Mutations at the interface between a nanobody and SsgA

The surface covered by the nanobody lay mainly on helices of SsgA, a sporulation and cell division protein from Actinomycetospora, and extended onto neighbouring loops. Each effect described here comes from modelled structures and their computed ranking, and none was confirmed by experiment.

Target sequence: MRVPVVLELVRADRPPVPARVELRYTGAEPYAVLLAFPTAHAREVVWRFSRALLAQGLIEAAGEGDVRLRPLDAPGPDEVVEIELRSPGERALFRAPHEVLRAYLARTQEHIAFGTEHEWLDLDHAVAMLRLAPPTSGVRDVG

Starting nanobody sequence: DVQLQASGGGSVQAGGSLRLSCVASQNISSFISIGWYRQVPGSQRERVALIIAGRPIYAGSVEGRFTISRDNAKNSIYLQMNNLKPEDSAVYYCRAENNGVYWGQGTQVTVSS

Residues are numbered sequentially along each chain, without an antibody numbering scheme, and all mutations are in the binder. At the start, binder L50, I52, A53 and I57 in CDR2 covered target A52, A55, Q56, I59, E60 and F114, and framework R47 formed a salt bridge with E60. In CDR1, I32 lay against target R102, L105 and A106, while S29 made a backbone hydrogen bond to Q109. Binder E97, N99 and V101 in CDR3 gathered around target R102. This design was the first lead, and each round was built on and compared with the current lead.

Round 1 introduced I32Q/R55T, which was predicted to be neutral, leaving the lead unchanged. Glutamine gave up the contacts of I32 with target R102, L105 and A106. In CDR2, where R55 had lacked a steady partner, threonine hydrogen-bonded to target Q109 and met F114. The binder adopted a different pose, so the tie said little about either position in the original arrangement.

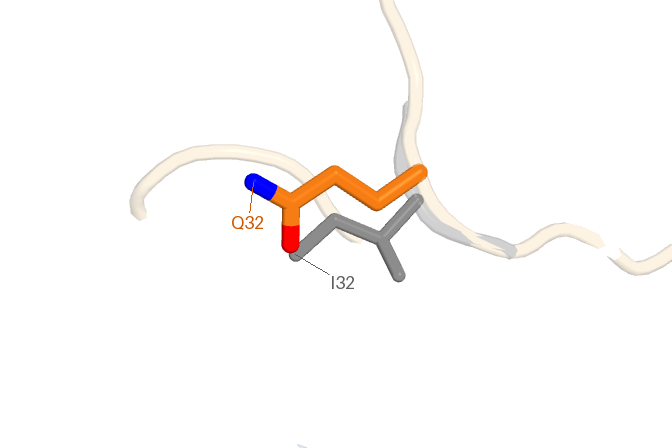
I32Q, with the old binder laid onto the new pose, the old side chain in gray and the new in orange; target residues, blue in the close-ups, are too distant to appear here. Here and below, any dashes link polar atoms that lie close in one sampled model; the description keeps to bonds found in a majority of the models.

In round 2, I52V was predicted to be beneficial and became the current lead. Isoleucine had reached target A55, Q56 and I59, whereas valine retained only A55. The smaller side chain may have let CDR2 sit more comfortably against the helix, although the contacts alone did not explain the gain.

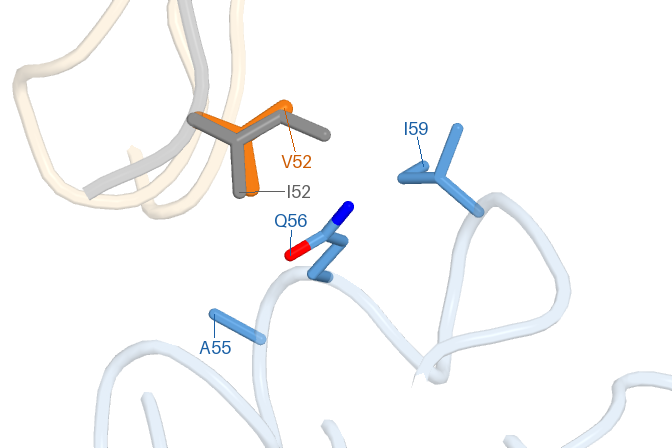
I52V beside target A55, Q56 and I59.

The L50P/G100A variant of round 3 was expected to be a weaker binder and was discarded. Leucine had rested against target I59, which proline only grazed, although binder V52 picked up that contact. Position 100 in CDR3 stayed at the fringe of target R102. Poorer hydrophobic cover of I59, or backbone strain from proline, was a plausible cause, but the mutations were not separated.

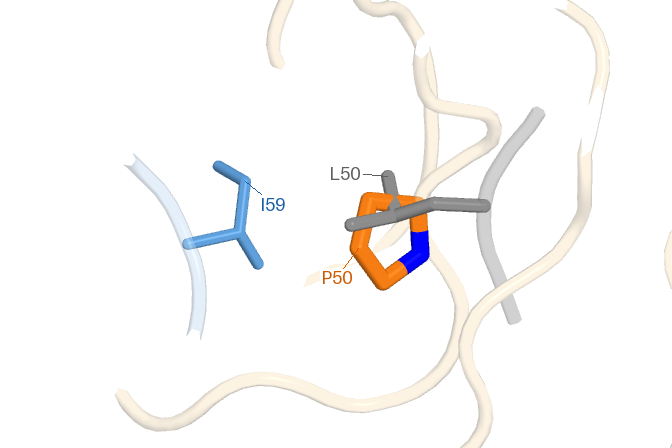
L50P next to target I59.

Round 4 combined A53V/V101A and was predicted to be strongly deleterious. Valine at 53 kept target F114 but lost A52, and alanine at 101 largely withdrew from target R102. New contacts from binder Y37 to target P75, and from binder V52 to target Q56 and I59, did not compensate. Either a branched residue in a tight space or the shortened CDR3 side chain could have been responsible.

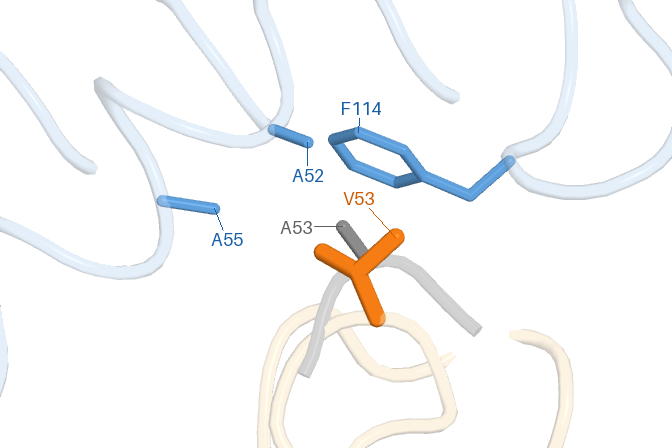
A53V with target A52, A55 and F114.

With F31M/V101I, round 5 produced what was expected to be a stronger binder, and both mutations entered the current lead. In CDR1, phenylalanine had brushed target Q109, and methionine brushed F114 as well. Isoleucine at 101 lay only loosely against target H98 and R102, where valine had packed against R102. Such light contacts neither accounted for the improvement nor showed which mutation supplied it.

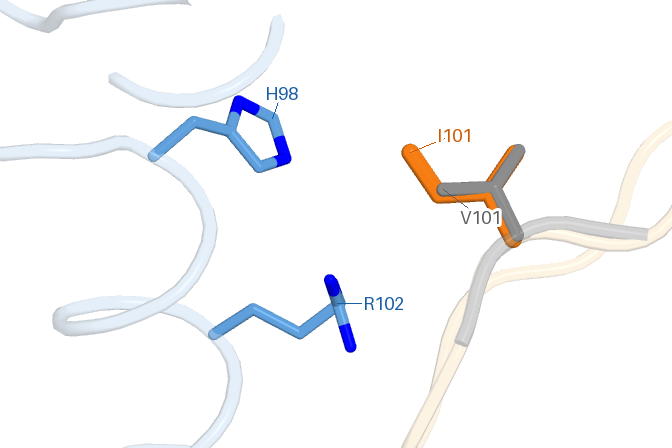
V101I near target H98 and R102.

I32P, tested alone in round 6, was predicted to be highly deleterious. Isoleucine had been bedded against target R102, L105, A106 and F114, and with proline the binder could no longer be placed reliably. Proline probably both removed hydrophobic bulk from this patch and constrained the CDR1 backbone.

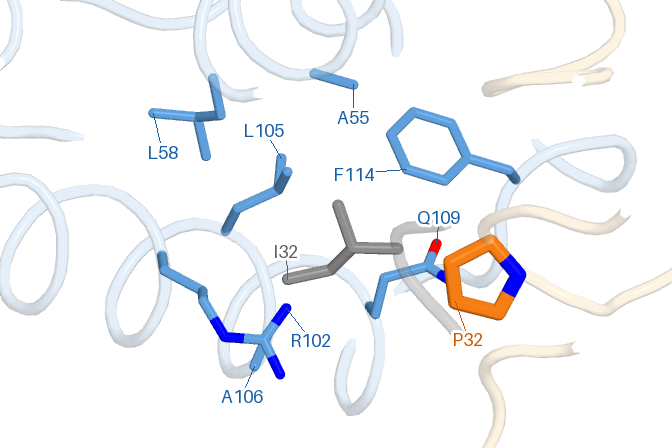
I32P among target A55, L58, R102, L105, A106, Q109 and F114.

Round 7 tested I57P, and the result was expected to be a weaker binder. Isoleucine in CDR2 had covered target I59 and E60, while proline made no lasting contact. This suggested that a nonpolar side chain of some reach was useful at the end of that helix, though proline may also have altered the backbone.

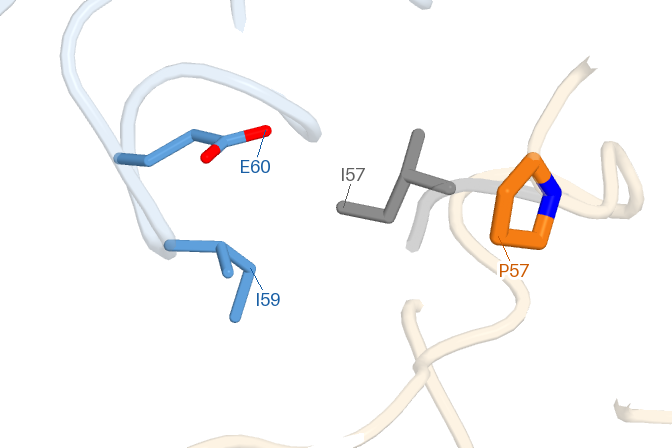
I57P alongside target I59 and E60.

The S30A mutation of round 8 was predicted to be neutral and was not retained. Serine and alanine alike only skimmed target Q109, so the hydroxyl at this CDR1 position appeared to contribute little.

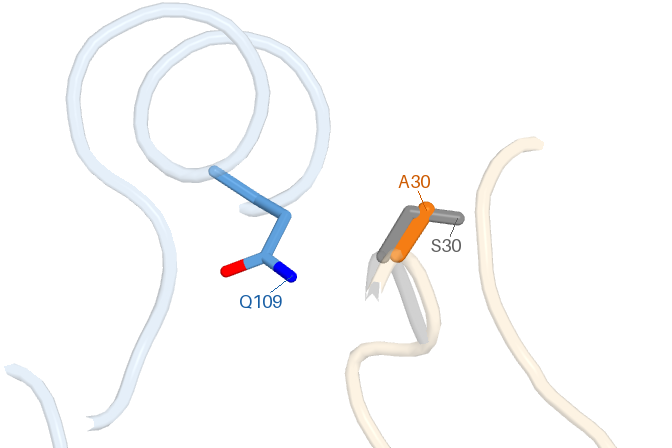
S30A near target Q109.

In round 9, S29H/A53F gave a design expected to be a much weaker binder. Histidine lost the backbone hydrogen bond that S29 had made to target Q109 and stayed at the margin of Q109 and F114. Phenylalanine at 53 exchanged target A52 for R51, A55 and Q109 while keeping F114. Its wider reach may have reflected crowding, although the lost hydrogen bond could equally have mattered.

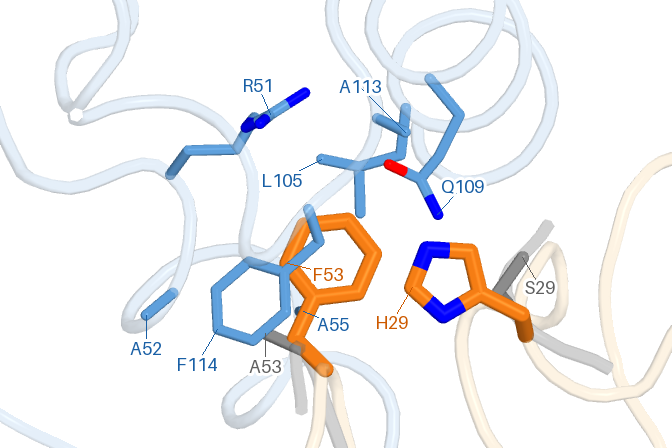
A53F and S29H with target R51, A52, A55, Q109 and F114.

Round 10 brought G54L/E97M, which was predicted to be beneficial and was carried forward as the current lead. Glycine in CDR2 had scarcely reached target F114, whereas leucine packed against it. Glutamate at 97 had hydrogen-bonded to target H98 and formed a salt bridge with R102. Methionine gave up these bonds and the contact with H98, lying instead against L58 and R102.

Elsewhere, binder I32 gained target A55, V52 gained I59 and N99 gained A103, while binder A53 lost target A52. Nonpolar burial seemed to outweigh the lost charge pair, perhaps because the long stem of arginine is itself a packing surface. Neither mutation could be credited alone.

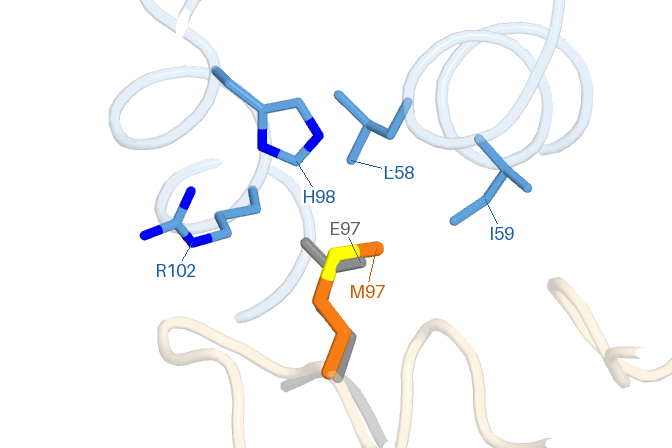
E97M among target L58, I59, H98 and R102.

For round 11, I32Y/R95V was predicted to be severely deleterious. Tyrosine kept target R102 and L105, traded A55 for A106 and F114, and hydrogen-bonded to the R102 backbone. Valine removed the salt bridge between R95 in CDR3 and target D78. Binder M97 also shifted from target L58 and R102 to I59 and P75, and I101 left D78. The bulky ring, the missing charge or both may have unseated CDR3.

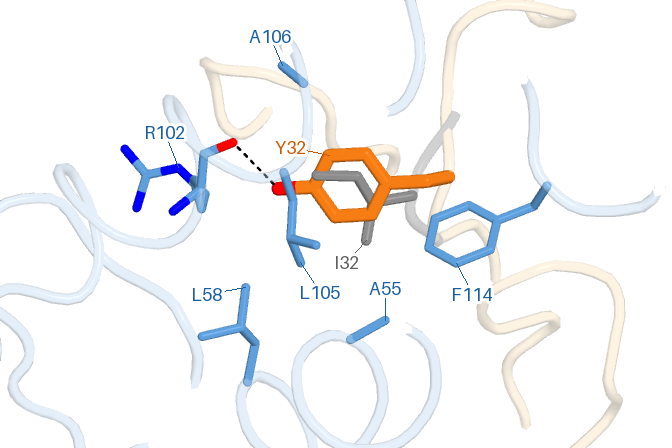
I32Y with target A55, L58, R102, L105, A106 and F114.

M97G followed in round 12 and was expected to be a far weaker binder. Glycine kept none of methionine's contacts with target L58 and R102. Binder I32 slid from target A55 and R102 toward Q109 and F114, and the salt bridge from binder R95 to target D78 disappeared. This single mutation implied that the side chain at 97 both filled space and held its neighbours in place.

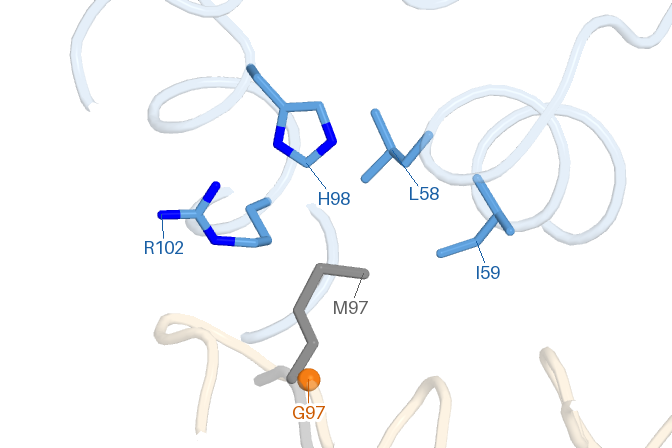
M97G beside target L58, I59, H98 and R102.

Round 13 applied V52I/G100E, a pair predicted to be neutral, so the current lead stood. Isoleucine added target Q56 to the A55 and I59 contacts of valine. Glutamate at 100 remained as peripheral to target R102 as glycine had been, forming no salt bridge. The earlier advantage of valine may therefore have depended on context, or been masked here by G100E.

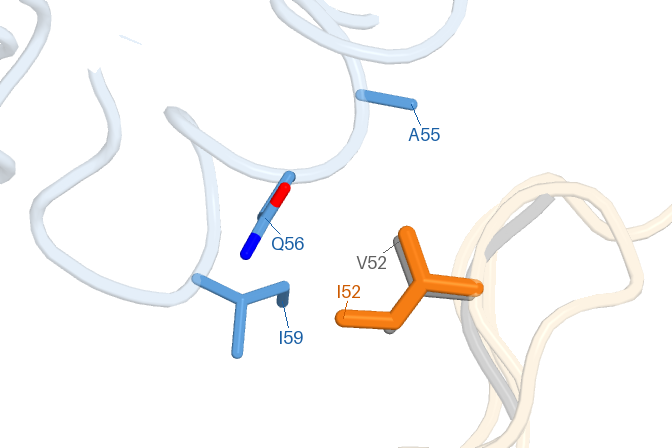
V52I against target A55, Q56 and I59.

N98K in round 14 was likewise predicted to be neutral and was set aside. Both side chains at this CDR3 position only brushed target R102 and A106, which probably explained the tolerance of a positive charge. Binder M97 gained target H98, while N99 lost A103.

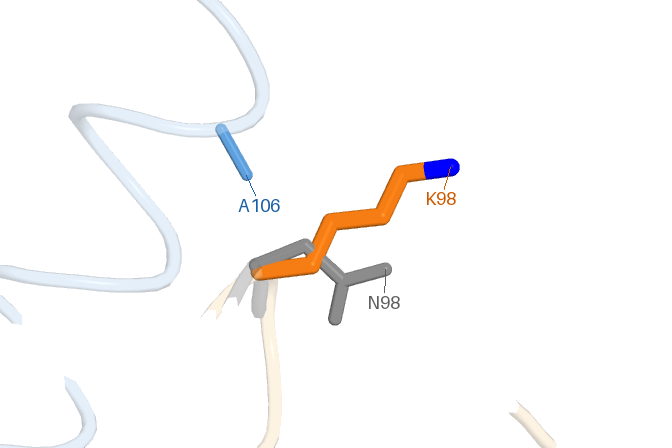
N98K near target A106.

The I32E/N99D design of round 15 was expected to be a much weaker binder. Binder I32 had covered target A55, R102 and L105, and N99 had met A103 and made a backbone hydrogen bond to R102. With both residues acidic, no dependable binding arrangement emerged. Burying a carboxylate in the largely nonpolar patch may have been costly despite the nearby arginine, but N99D was not tested separately.

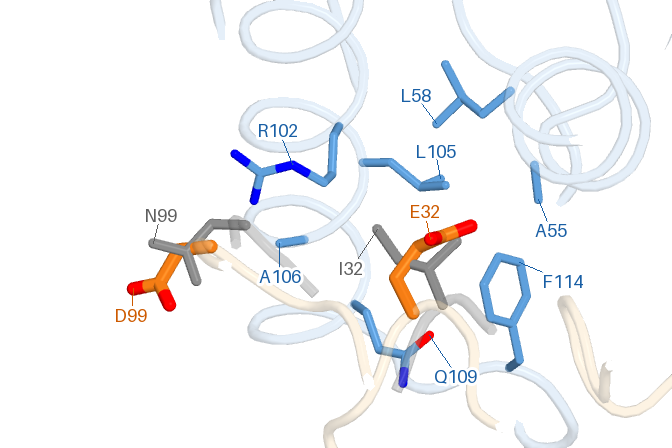
I32E and N99D with target A55, L58, R102, L105, A106 and F114.

In round 16, N98R/I101G was predicted to be strongly deleterious. Arginine stayed at the edge of target R102 and A106, as asparagine had. Glycine lost the contacts of I101 with target D78 and R102, and the neighbouring R95 salt bridge to D78 broke. Given the tolerance of lysine at 98, I101G was the likelier cause.

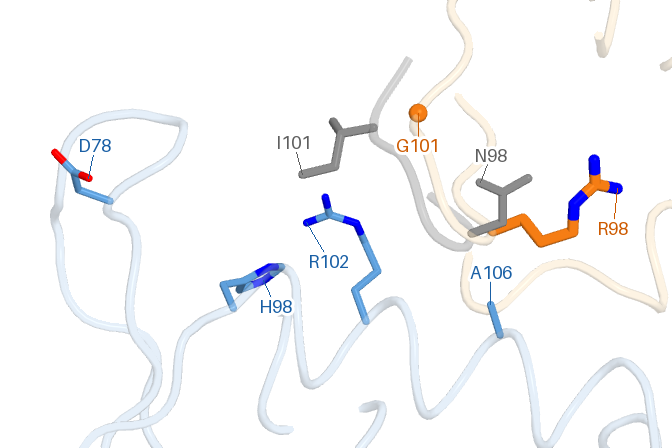
I101G and N98R with target D78, H98, R102 and A106.

Round 17 paired A53S/I101Y, and the variant was expected to be a weaker binder. Serine kept target F114 and added A52. Tyrosine kept target R102 but lost D78, and the R95 salt bridge was again absent, despite new binder contacts around target Q56 and I59. The ring may have fitted poorly between R102 and D78, although a cost from the polar serine could not be excluded.

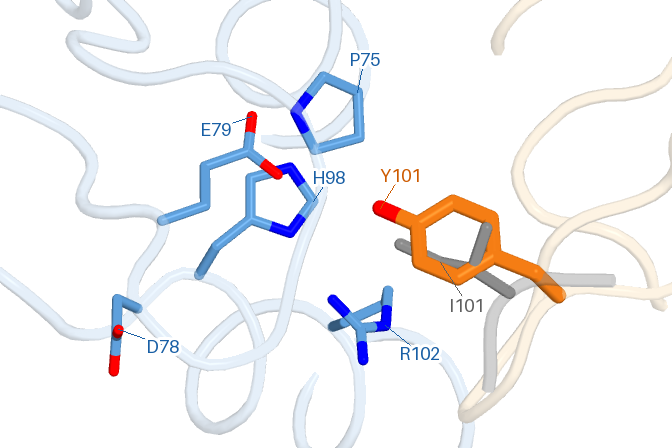
I101Y among target P75, D78, E79, H98 and R102.

The best design overall was therefore the lead from round 10, which carried F31M/I52V/G54L/E97M/V101I. Its interface was modelled with confidence, and it was expected to be a much stronger binder than the starting nanobody.

Final nanobody sequence: DVQLQASGGGSVQAGGSLRLSCVASQNISSMISIGWYRQVPGSQRERVALIVALRPIYAGSVEGRFTISRDNAKNSIYLQMNNLKPEDSAVYYCRAMNNGIYWGQGTQVTVSS

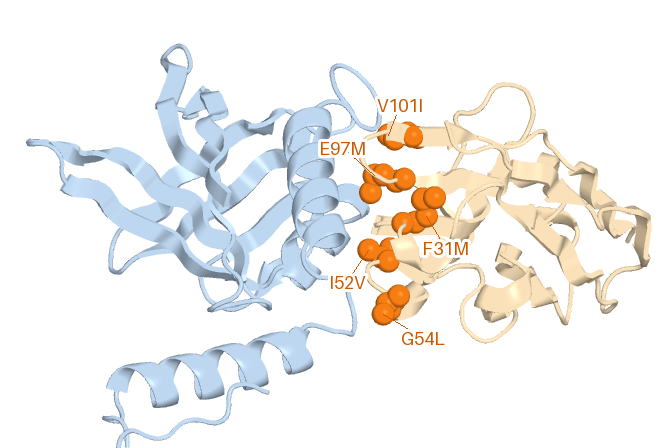
The final complex, with the target in pale blue, the binder in pale orange and the side chains that differ from the start as orange spheres.

Overall, the predictions favored aliphatic side chains across the target's helices. Binder I32 suited target A55, R102 and L105, and a long, flexible M97 suited L58 and R102. Binder L50, V52 and I57 covered the stretch from target A55 to E60, while a small A53 and a larger L54 met target F114. A medium, branched residue at 101 fitted between target R102 and D78. Around this core, the favored design kept salt bridges from binder R47 to target E60 and from R95 to D78, along with backbone hydrogen bonds from S29 to target Q109 and from N99 to target R102.

Binder positions 30, 98 and probably 100 tolerated the changes tried. The predictions most directly disfavored proline at 32 or 57 and glycine at 97. On the less certain evidence of paired mutations, they also argued against proline at 50, an aromatic or acidic residue at 32, anything larger than alanine at 53, very small or aromatic residues at 101, and changes that cost the salt bridge to target D78.